# Side-chain changes in an antibody Fv designed against Immunity protein 51

The starting design was an antibody Fv modelled against Immunity protein 51 of a polymorphic toxin system from Actinomycetes. Its light chain (LC) lay across several target strands and their neighbouring loops, while its heavy chain (HC) gathered around an acidic loop. All structures and binding effects described here came from computation rather than measurement.

Target sequence: MTDPSYKVGGVTDRSTYAPFVFFEYDHRPGTYCLMLSDDCMADTAPVFKECDREGDGGGWNGVARSSLESRSPDLAPLITLESEPNMFVALSEDPFALQTLARYLQEAFQTPPILRALINTASPAWFA

Starting design: VH: QVQLVQSGAEVKKPGASVKVSCKASGYTFTKYYIHWVRQAPGQGLEWMGRIKPSDGLTKYAPRLQDRVTMTRDTSTSTVYMELSSLRSEDTAVYYCARLDSTSKEDYWGQGTTVTVSS VL: DVVMTQSPLSLPVTLGQPASISCKSSQSFGDPNLGTFLHWFQQRPGQSPRRLIYKTSKRDSGVPDRFSGSGSGTDFTLKISRVEAEDVGVYYCMQSLPLSSTFGQGTRLEIK

Folding the sequences together gives this model.
Amino acid sequence: MTDPSYKVGGVTDRSTYAPFVFFEYDHRPGTYCLMLSDDCMADTAPVFKECDREGDGGGWNGVARSSLESRSPDLAPLITLESEPNMFVALSEDPFALQTLARYLQEAFQTPPILRALINTASPAWFA
Amino acid sequence: QVQLVQSGAEVKKPGASVKVSCKASGYTFTKYYIHWVRQAPGQGLEWMGRIKPSDGLTKYAPRLQDRVTMTRDTSTSTVYMELSSLRSEDTAVYYCARLDSTSKEDYWGQGTTVTVSS
Amino acid sequence: DVVMTQSPLSLPVTLGQPASISCKSSQSFGDPNLGTFLHWFQQRPGQSPRRLIYKTSKRDSGVPDRFSGSGSGTDFTLKISRVEAEDVGVYYCMQSLPLSSTFGQGTRLEIK
Repeated sequence: MTDPSYKVGGVTDRSTYAPFVFFEYDHRPGTYCLMLSDDCMADTAPVFKECDREGDGGGWNGVARSSLESRSPDLAPLITLESEPNMFVALSEDPFALQTLARYLQEAFQTPPILRALINTASPAWFA
Repeated sequence: QVQLVQSGAEVKKPGASVKVSCKASGYTFTKYYIHWVRQAPGQGLEWMGRIKPSDGLTKYAPRLQDRVTMTRDTSTSTVYMELSSLRSEDTAVYYCARLDSTSKEDYWGQGTTVTVSS
Repeated sequence: DVVMTQSPLSLPVTLGQPASISCKSSQSFGDPNLGTFLHWFQQRPGQSPRRLIYKTSKRDSGVPDRFSGSGSGTDFTLKISRVEAEDVGVYYCMQSLPLSSTFGQGTRLEIK
């Protein structure tokens, strides 16, 4: 599948960063969201549990902060994490910051040793 | 089992402030957002904002963001909504609510009537 | 903000007959995961609101199976298969996209 399907201005990209969904708000051009629904969190819940964490939206909040701090700390101020128990949510006005985060999180989702490392190096406060 | 109990009715003059409390019980207070929703007489529901009790992170409806402040006290499991520079159109019933979808139930406070009159 | 437009605003229904309430969003919920953000509430006279449906089509606990929700994209529907007297009240759709939430203007259901 080719990546060119992404468009600024309301297009939802659900394939490039699967299972994470990337979209721009139709009514607020220039505001972007990266999200993961709890329906997609079951596969990774065991890894979080091994690390004594919940594999919910708060769990992925911690992983997202851990990945940004270790790999692209300059992007962290551009991204706001507003996750709830039933969903991971990252917001930004910079689509490339979110796309970079999306690649980091997709890699962690697909690769248990990477996910485990991100959980174990994260500050406990980031999982709230 | 889960309960949200709000403070009592308030009567205010234009230009004053009001602070409504919402005490939560029956669940882990810091895990779930609390929303505030108001309803003017004869009107529909208006979402005012929400607060994350664990860290105090807030989002407010854009038309209220200059006048509304939401805070919490984790030691008493209580959230607060303060609305300043009151106007007559702020006369409403104010509700707090836990609206998450990880539970198959929502929970609402009993409502607090705020009347703004000269 | 995302505008949620309900129709009809007033819905007189004969007891035992079906009812249908439409909610249209200014933001597309074309992805099934984005339907996670669409919910339905009921407010009976003199009471606090109560959620009926969350995530477009999932019923809350204790909500009768005569209530169902559906929709995608910008168009969402709440259906009551057989209206009962206890169903009198105002029905609201609500979007809960991460930036902020908004309610529709409400649909008043009455028995005629």

Numbering is sequential along each chain. Binder residues are marked HC or LC, and unmarked residues belong to the target.

HC R50 and HC K59 formed salt bridges with E82, while CDR-H1 and CDR-H3 covered E84, P85 and N86. LC L34, LC F37 and LC P98 rested on the hydrophobic strand residues F23, M35, M87, V89 and L91. CDR-L1 and CDR-L3 also met the loop from Y25 to R28. Further salt bridges joined LC D1 to R28, LC D31 to R14 and LC K55 to D38.

Each variant was built on, and compared with, the best design so far, called the template.

## 1. LC Q27T/S28Y/T36Y

When LC Q27T/S28Y/T36Y was made, predicted binding went up. LC T36 had only grazed S37 and M87, whereas tyrosine packed against both and hydrogen-bonded to D38 and N86, including the latter's backbone. The other two mutations gave up hydrogen bonds to D26 and H27 and left only faint contacts. LC Y36, with a ring for packing and a hydroxyl for polar partners, seemed the likeliest contributor, although it was not tested alone. All three mutations entered the template.

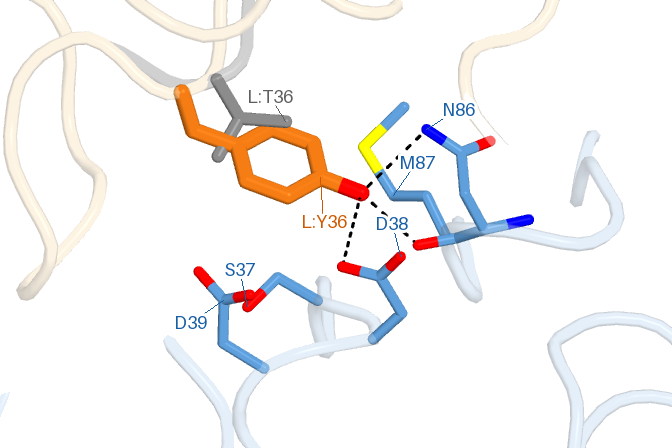
LC T36Y beside target S37, D38, N86 and M87, with the old side chain gray, the new one orange and target residues blue. Only one of the repeated predictions is pictured each time, with dashes for its possible hydrogen bonds; the discussion ignores those that don't recur across predictions.

## 2. HC S101H with LC F29D/F37L

With HC S101H and LC F29D/F37L introduced, the computed verdict was severe impairment. LC F29 had made no lasting target contact. Aspartate there reached Y25 and H27 but brought a negative charge close to D26. Leucine at LC 37 kept M87 and lost M35, and heavy-chain packing around T80 and E82 loosened. Charge repulsion and thinner packing may have outweighed the hydrogen bond from HC H101 to N86. The template was unchanged.

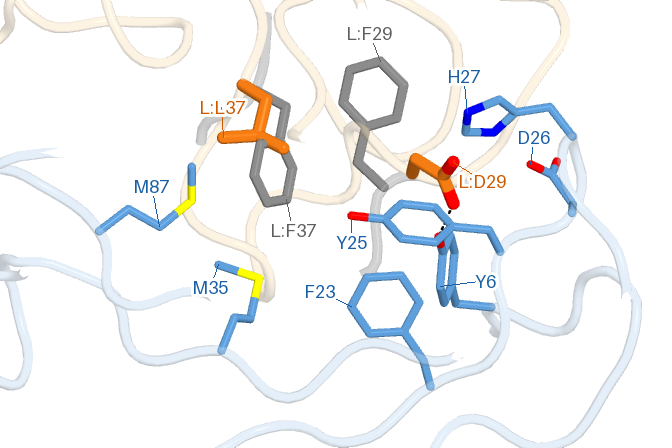
LC F29D/F37L with target Y25, D26, H27, M35 and M87.

## 3. HC Y33F/T102S

Taken as a pair, HC Y33F/T102S appeared to favor predicted binding strongly. Phenylalanine in CDR-H1 still lay against E82 and E84, but lacked the tyrosine's hydrogen bond to the E82 backbone. Serine in CDR-H3 touched P85 and N86, as threonine had. Each side chain had shed one small group, a hydroxyl or a methyl, without gaining a partner, so the contacts did not explain the improvement. Both mutations were carried forward.

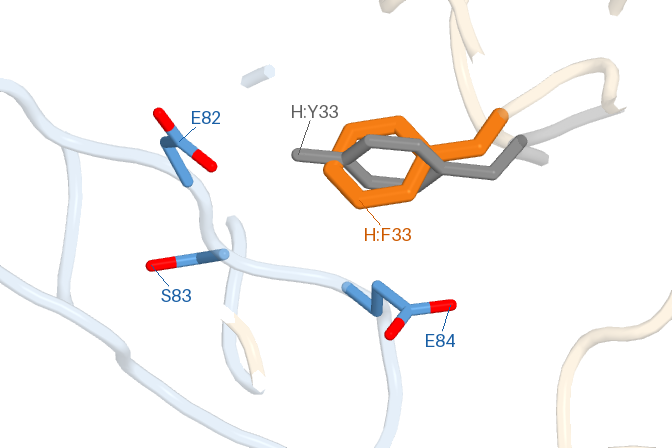
HC Y33F next to target E82, S83 and E84.

## 4. HC S102T with LC T27Q/Y36N

Making HC S102T and LC T27Q/Y36N sent predicted binding sharply down. The restored HC T102 kept P85 and N86, and LC Q27 hydrogen-bonded to D26, as threonine now did in the template. The largest change came at LC 36, where asparagine merely brushed S37 and D39. Though polar, it was probably too short to reproduce the tyrosine's bonds to D38 and N86 or its packing against M87. None of these mutations was kept.

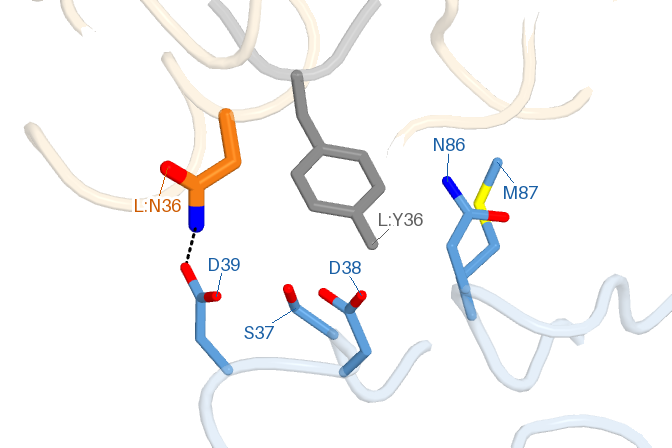
LC Y36N among target S37, D38, D39, N86 and M87.

## 5. HC Y32D with LC Y28M/L99V

For HC Y32D and LC Y28M/L99V, the modelled verdict was a large impairment. HC Y32 had rested on P85, a common pairing of aromatic ring and proline, and aspartate found no stable partner. HC K31 and HC S102 also lost their packing on that loop. By comparison, LC M28 stayed peripheral and LC V99 retained Y25 and R28. This pointed to the loosened hold around P85 as a plausible cause. The template stood.

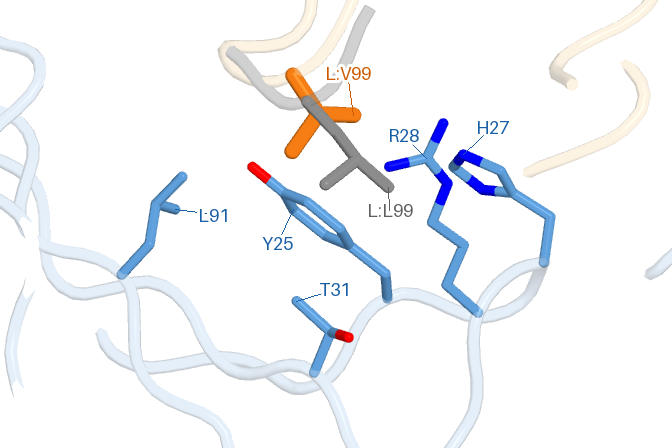
LC L99V with target Y25, H27, R28, T31 and L91.

## 6. HC S102T with LC Y28S

Taken together, HC S102T and LC Y28S appeared to disfavor binding in the model. Threonine retained N86 but this time lost P85, while the backbone of HC S101 gained a hydrogen bond to E84. LC Y28 had skimmed G9, R14 and D26, and serine skimmed only D26. These small differences gave no clear account of the decline, and both reversions were set aside.

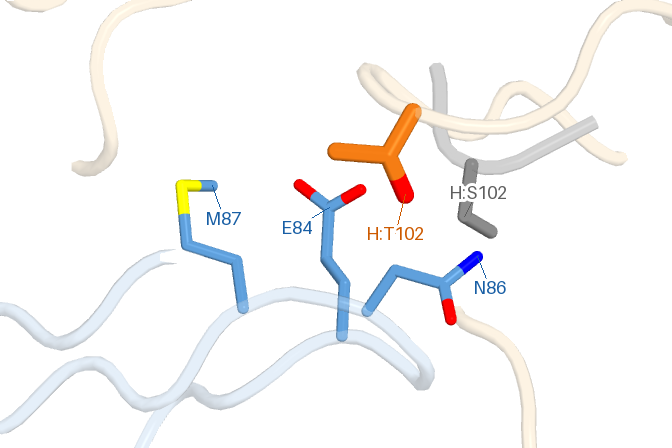
HC S102T near target E84, N86 and M87, with the old binder laid onto the new pose.

## 7. HC K52F with LC T27Y

When HC K52F and LC T27Y were made, predicted binding fell steeply. The lysine in CDR-H2 had donated hydrogen bonds to the backbone of L81 and A128. Phenylalanine, whose side chain has no donor, made only glancing contact with S83 and A128. LC Y27 packed along Y25, D26 and H27 but lost the threonine's hydrogen bond to D26. Extra packing and a new salt bridge from HC K31 to D56 apparently could not replace these polar contacts. The template was retained.

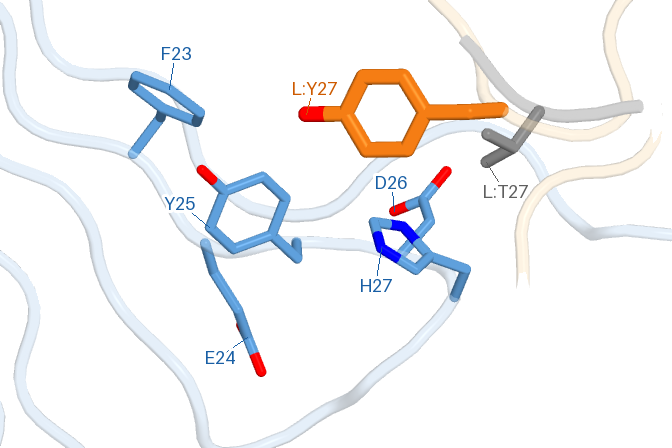
LC T27Y alongside the target stretch from F23 to H27.

## 8. HC K52A with LC D31V

Introducing HC K52A and LC D31V brought a computed verdict of impairment. Alanine could not reach the backbone that HC K52 had held. Valine exchanged the aspartate's faint contact with R14 for hydrophobic packing against F23 and M35, and LC P32 also reached F23. However, the binder shifted on the target, and the salt bridge from LC K55 to D38 broke. Either the missing lysine or the repositioning could have been responsible, and neither mutation was adopted.

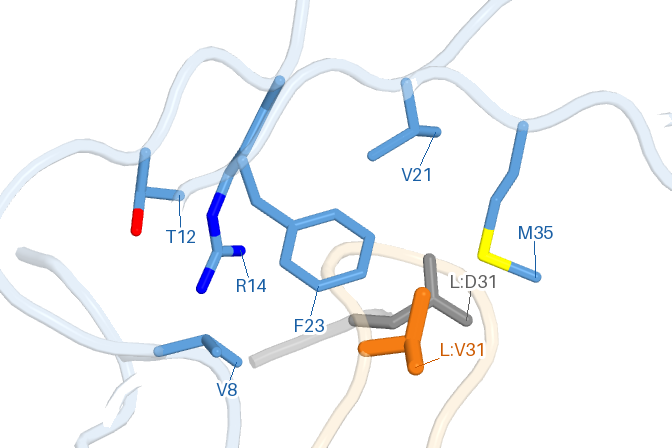
LC D31V with target T12, R14, V21, F23 and M35.

## 9. HC S101L with LC Y36L/P98V

As a set, HC S101L and LC Y36L/P98V appeared to disfavor predicted binding. Leucine at HC 101 replaced a hydrogen bond to N86 with simple packing. Leucine at LC 36 made only loose contacts and could not bond to D38 or N86, while LC V98 kept V89 but lost Y25. Both leucines removed polar partners from N86, suggesting that hydrophobic bulk alone suited this spot poorly. The template stayed as it was.

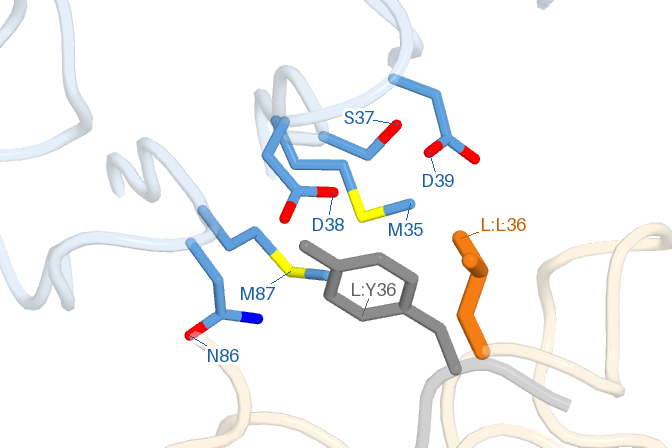
LC Y36L amid target M35, S37, D38, N86 and M87.

## 10. LC Y28W/D31L/F37Y

With LC Y28W/D31L/F37Y in the binder, predicted binding went down. Despite its size, tryptophan only grazed D26. LC L31 packed against F23 and hydrogen-bonded to R14 through its own backbone, but removed a negative charge near that arginine. LC Y37 held M87 and lost M35, as leucine had in variant 2. Poorer charge matching or reduced methionine coverage may have mattered, though their effects could not be separated. The variant was dropped.

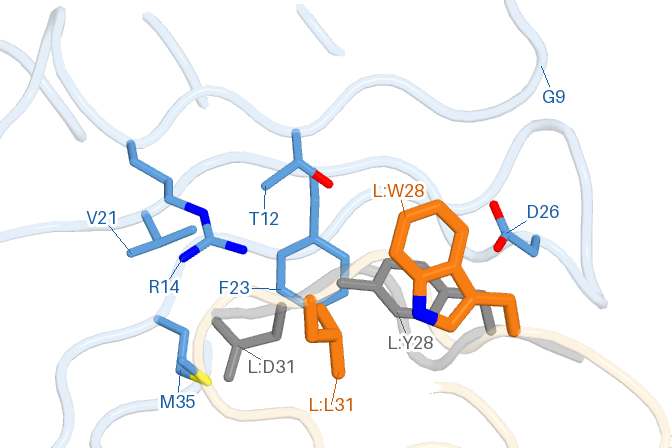
LC Y28W/D31L with target G9, R14, F23, D26 and M35.

## 11. LC Y36S/P98L

Once LC Y36S/P98L was introduced, the predicted verdict was severe impairment. Serine at LC 36 lost all of the tyrosine's packing and hydrogen bonds. In CDR-L3, leucine met H27 instead of the proline's partners, Y25 and V89, and removing proline may also have relaxed the loop. A new salt bridge from LC K58 to D39 seemed insufficient compensation for disturbing both sites. The template did not change.

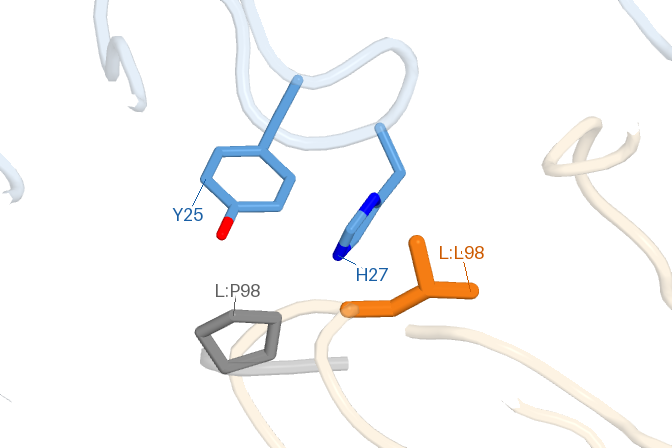
LC P98L near target Y25 and H27, with the old binder superimposed on the new pose.

## 12. LC Y28S/Y36N

Taken together, LC Y28S/Y36N appeared to disfavor modelled binding. Serine at LC 28 gained a hydrogen bond to D26, but asparagine at LC 36 again made only light contact with S37 and D39. One added bond at the edge probably could not offset the several contacts lost with LC Y36, a reading consistent with the leucine and serine variants at that position. Both tyrosines stayed in the template.

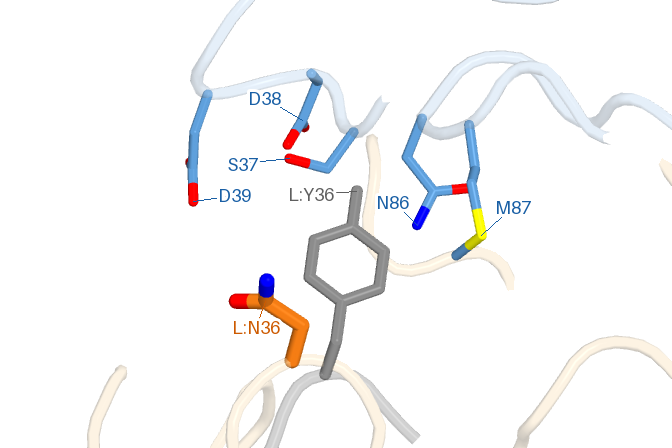
LC Y36N beside target S37, D38, D39, N86 and M87.

## 13. HC L57I with LC P32L

When HC L57I and LC P32L were made, predicted binding stayed about where it was. Isoleucine covered T80 and E82 just as leucine had. At LC 32, the proline's contact with V21 gave way to leucine contacts with F23 and M35. Both changes looked like even exchanges of nonpolar packing, although opposing effects could have cancelled. The existing template was kept.

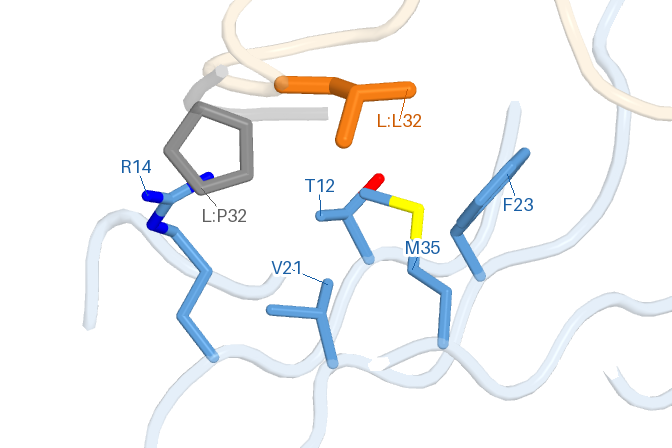
LC P32L with target T12, R14, V21, F23 and M35.

## 14. HC F33Y/D100E with LC Y28S

For HC F33Y/D100E and LC Y28S, the computed verdict was impairment. HC D100 had scarcely reached E84. The longer glutamate packed against P85 but placed its charge near E84, where repulsion was likely. Tyrosine at HC 33 kept E84 and lost E82, HC S102 lost P85, and LC S28 remained marginal. The acidic loop thus seemed less well matched, despite a new salt bridge from HC K31 to D56. These mutations were left out.

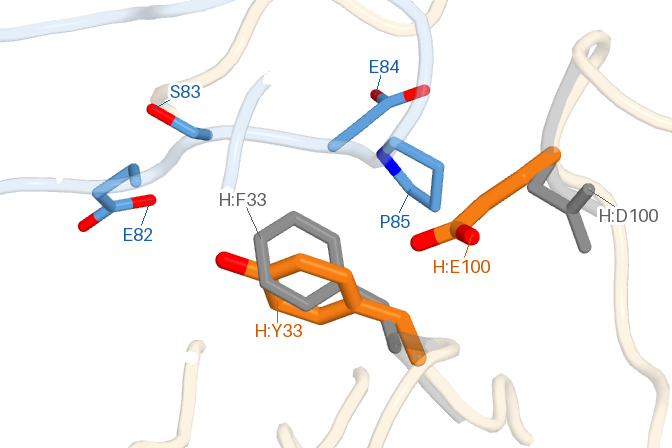
HC F33Y/D100E against target E82, S83, E84 and P85.

## 15. LC F29L/L97S

Taken as a pair, LC F29L/L97S appeared to favor predicted binding. LC F29 had lightly touched F23, and LC L97 had brushed Y25 and H27, but neither replacement made a lasting target contact. Instead, LC Y36 left S37, packed against Y25 and hydrogen-bonded to H27. HC S54 gained a bond to the A128 backbone, while LC F37 lost M35. The benefit may therefore have been indirect, with smaller side chains letting the loops settle differently. Both mutations were kept.

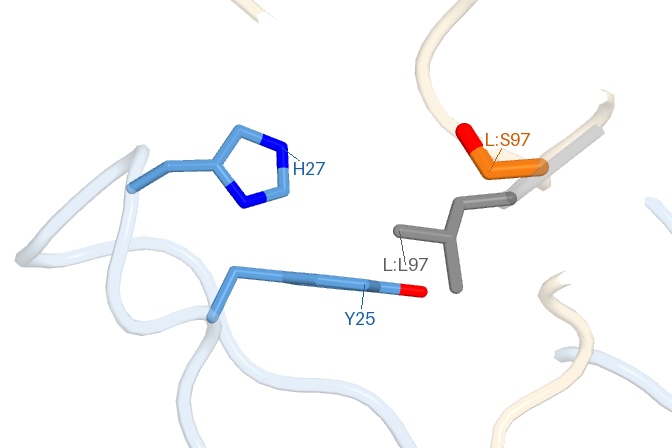
LC L97S beside target Y25 and H27.

## The final design and what the target wants

Variant 15 was the best design overall, with predicted binding far better than that of the starting design. It carried HC Y33F/T102S and LC Q27T/S28Y/F29L/T36Y/L97S.

Final design: VH: QVQLVQSGAEVKKPGASVKVSCKASGYTFTKYFIHWVRQAPGQGLEWMGRIKPSDGLTKYAPRLQDRVTMTRDTSTSTVYMELSSLRSEDTAVYYCARLDSSSKEDYWGQGTTVTVSS VL: DVVMTQSPLSLPVTLGQPASISCKSSTYLGDPNLGYFLHWFQQRPGQSPRRLIYKTSKRDSGVPDRFSGSGSGTDFTLKISRVEAEDVGVYYCMQSSPLSSTFGQGTRLEIK

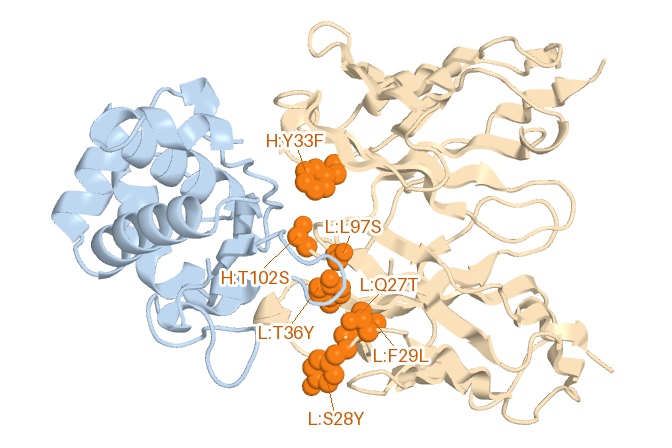
The whole final complex, with the target pale blue, the binder pale orange and side chains that differ from the start shown as orange spheres.

Because mutations always came in groups, preferences at single positions remained inferences. On the heavy chain, the predictions favored a lysine at HC 52 to bond to target backbone, aromatic rings at HC 32 and HC 33 against P85, E82 and E84, and small serines at HC 101 and HC 102 beside N86. Phenylalanine was the preferred ring at HC 33. HC R50 and HC K59 paired with E82, and LC K55 with D38, though these were never varied.

On the light chain, the predictions consistently favored tyrosine at LC 36, which combined reach, packing and hydrogen bonding even as its partners changed. They also favored keeping LC F37 and LC P98 over the hydrophobic strands, LC D31 near R14, and LC Y28, whose sparse contacts did not explain the preference. Smaller residues at LC 29 and LC 97, leucine and serine, did well together.

The predictions argued against bringing acidic side chains close to D26 or E84, removing the ring that covered P85, or trading hydrogen-bond donors at HC 52, HC 101 and LC 36 for purely hydrophobic side chains.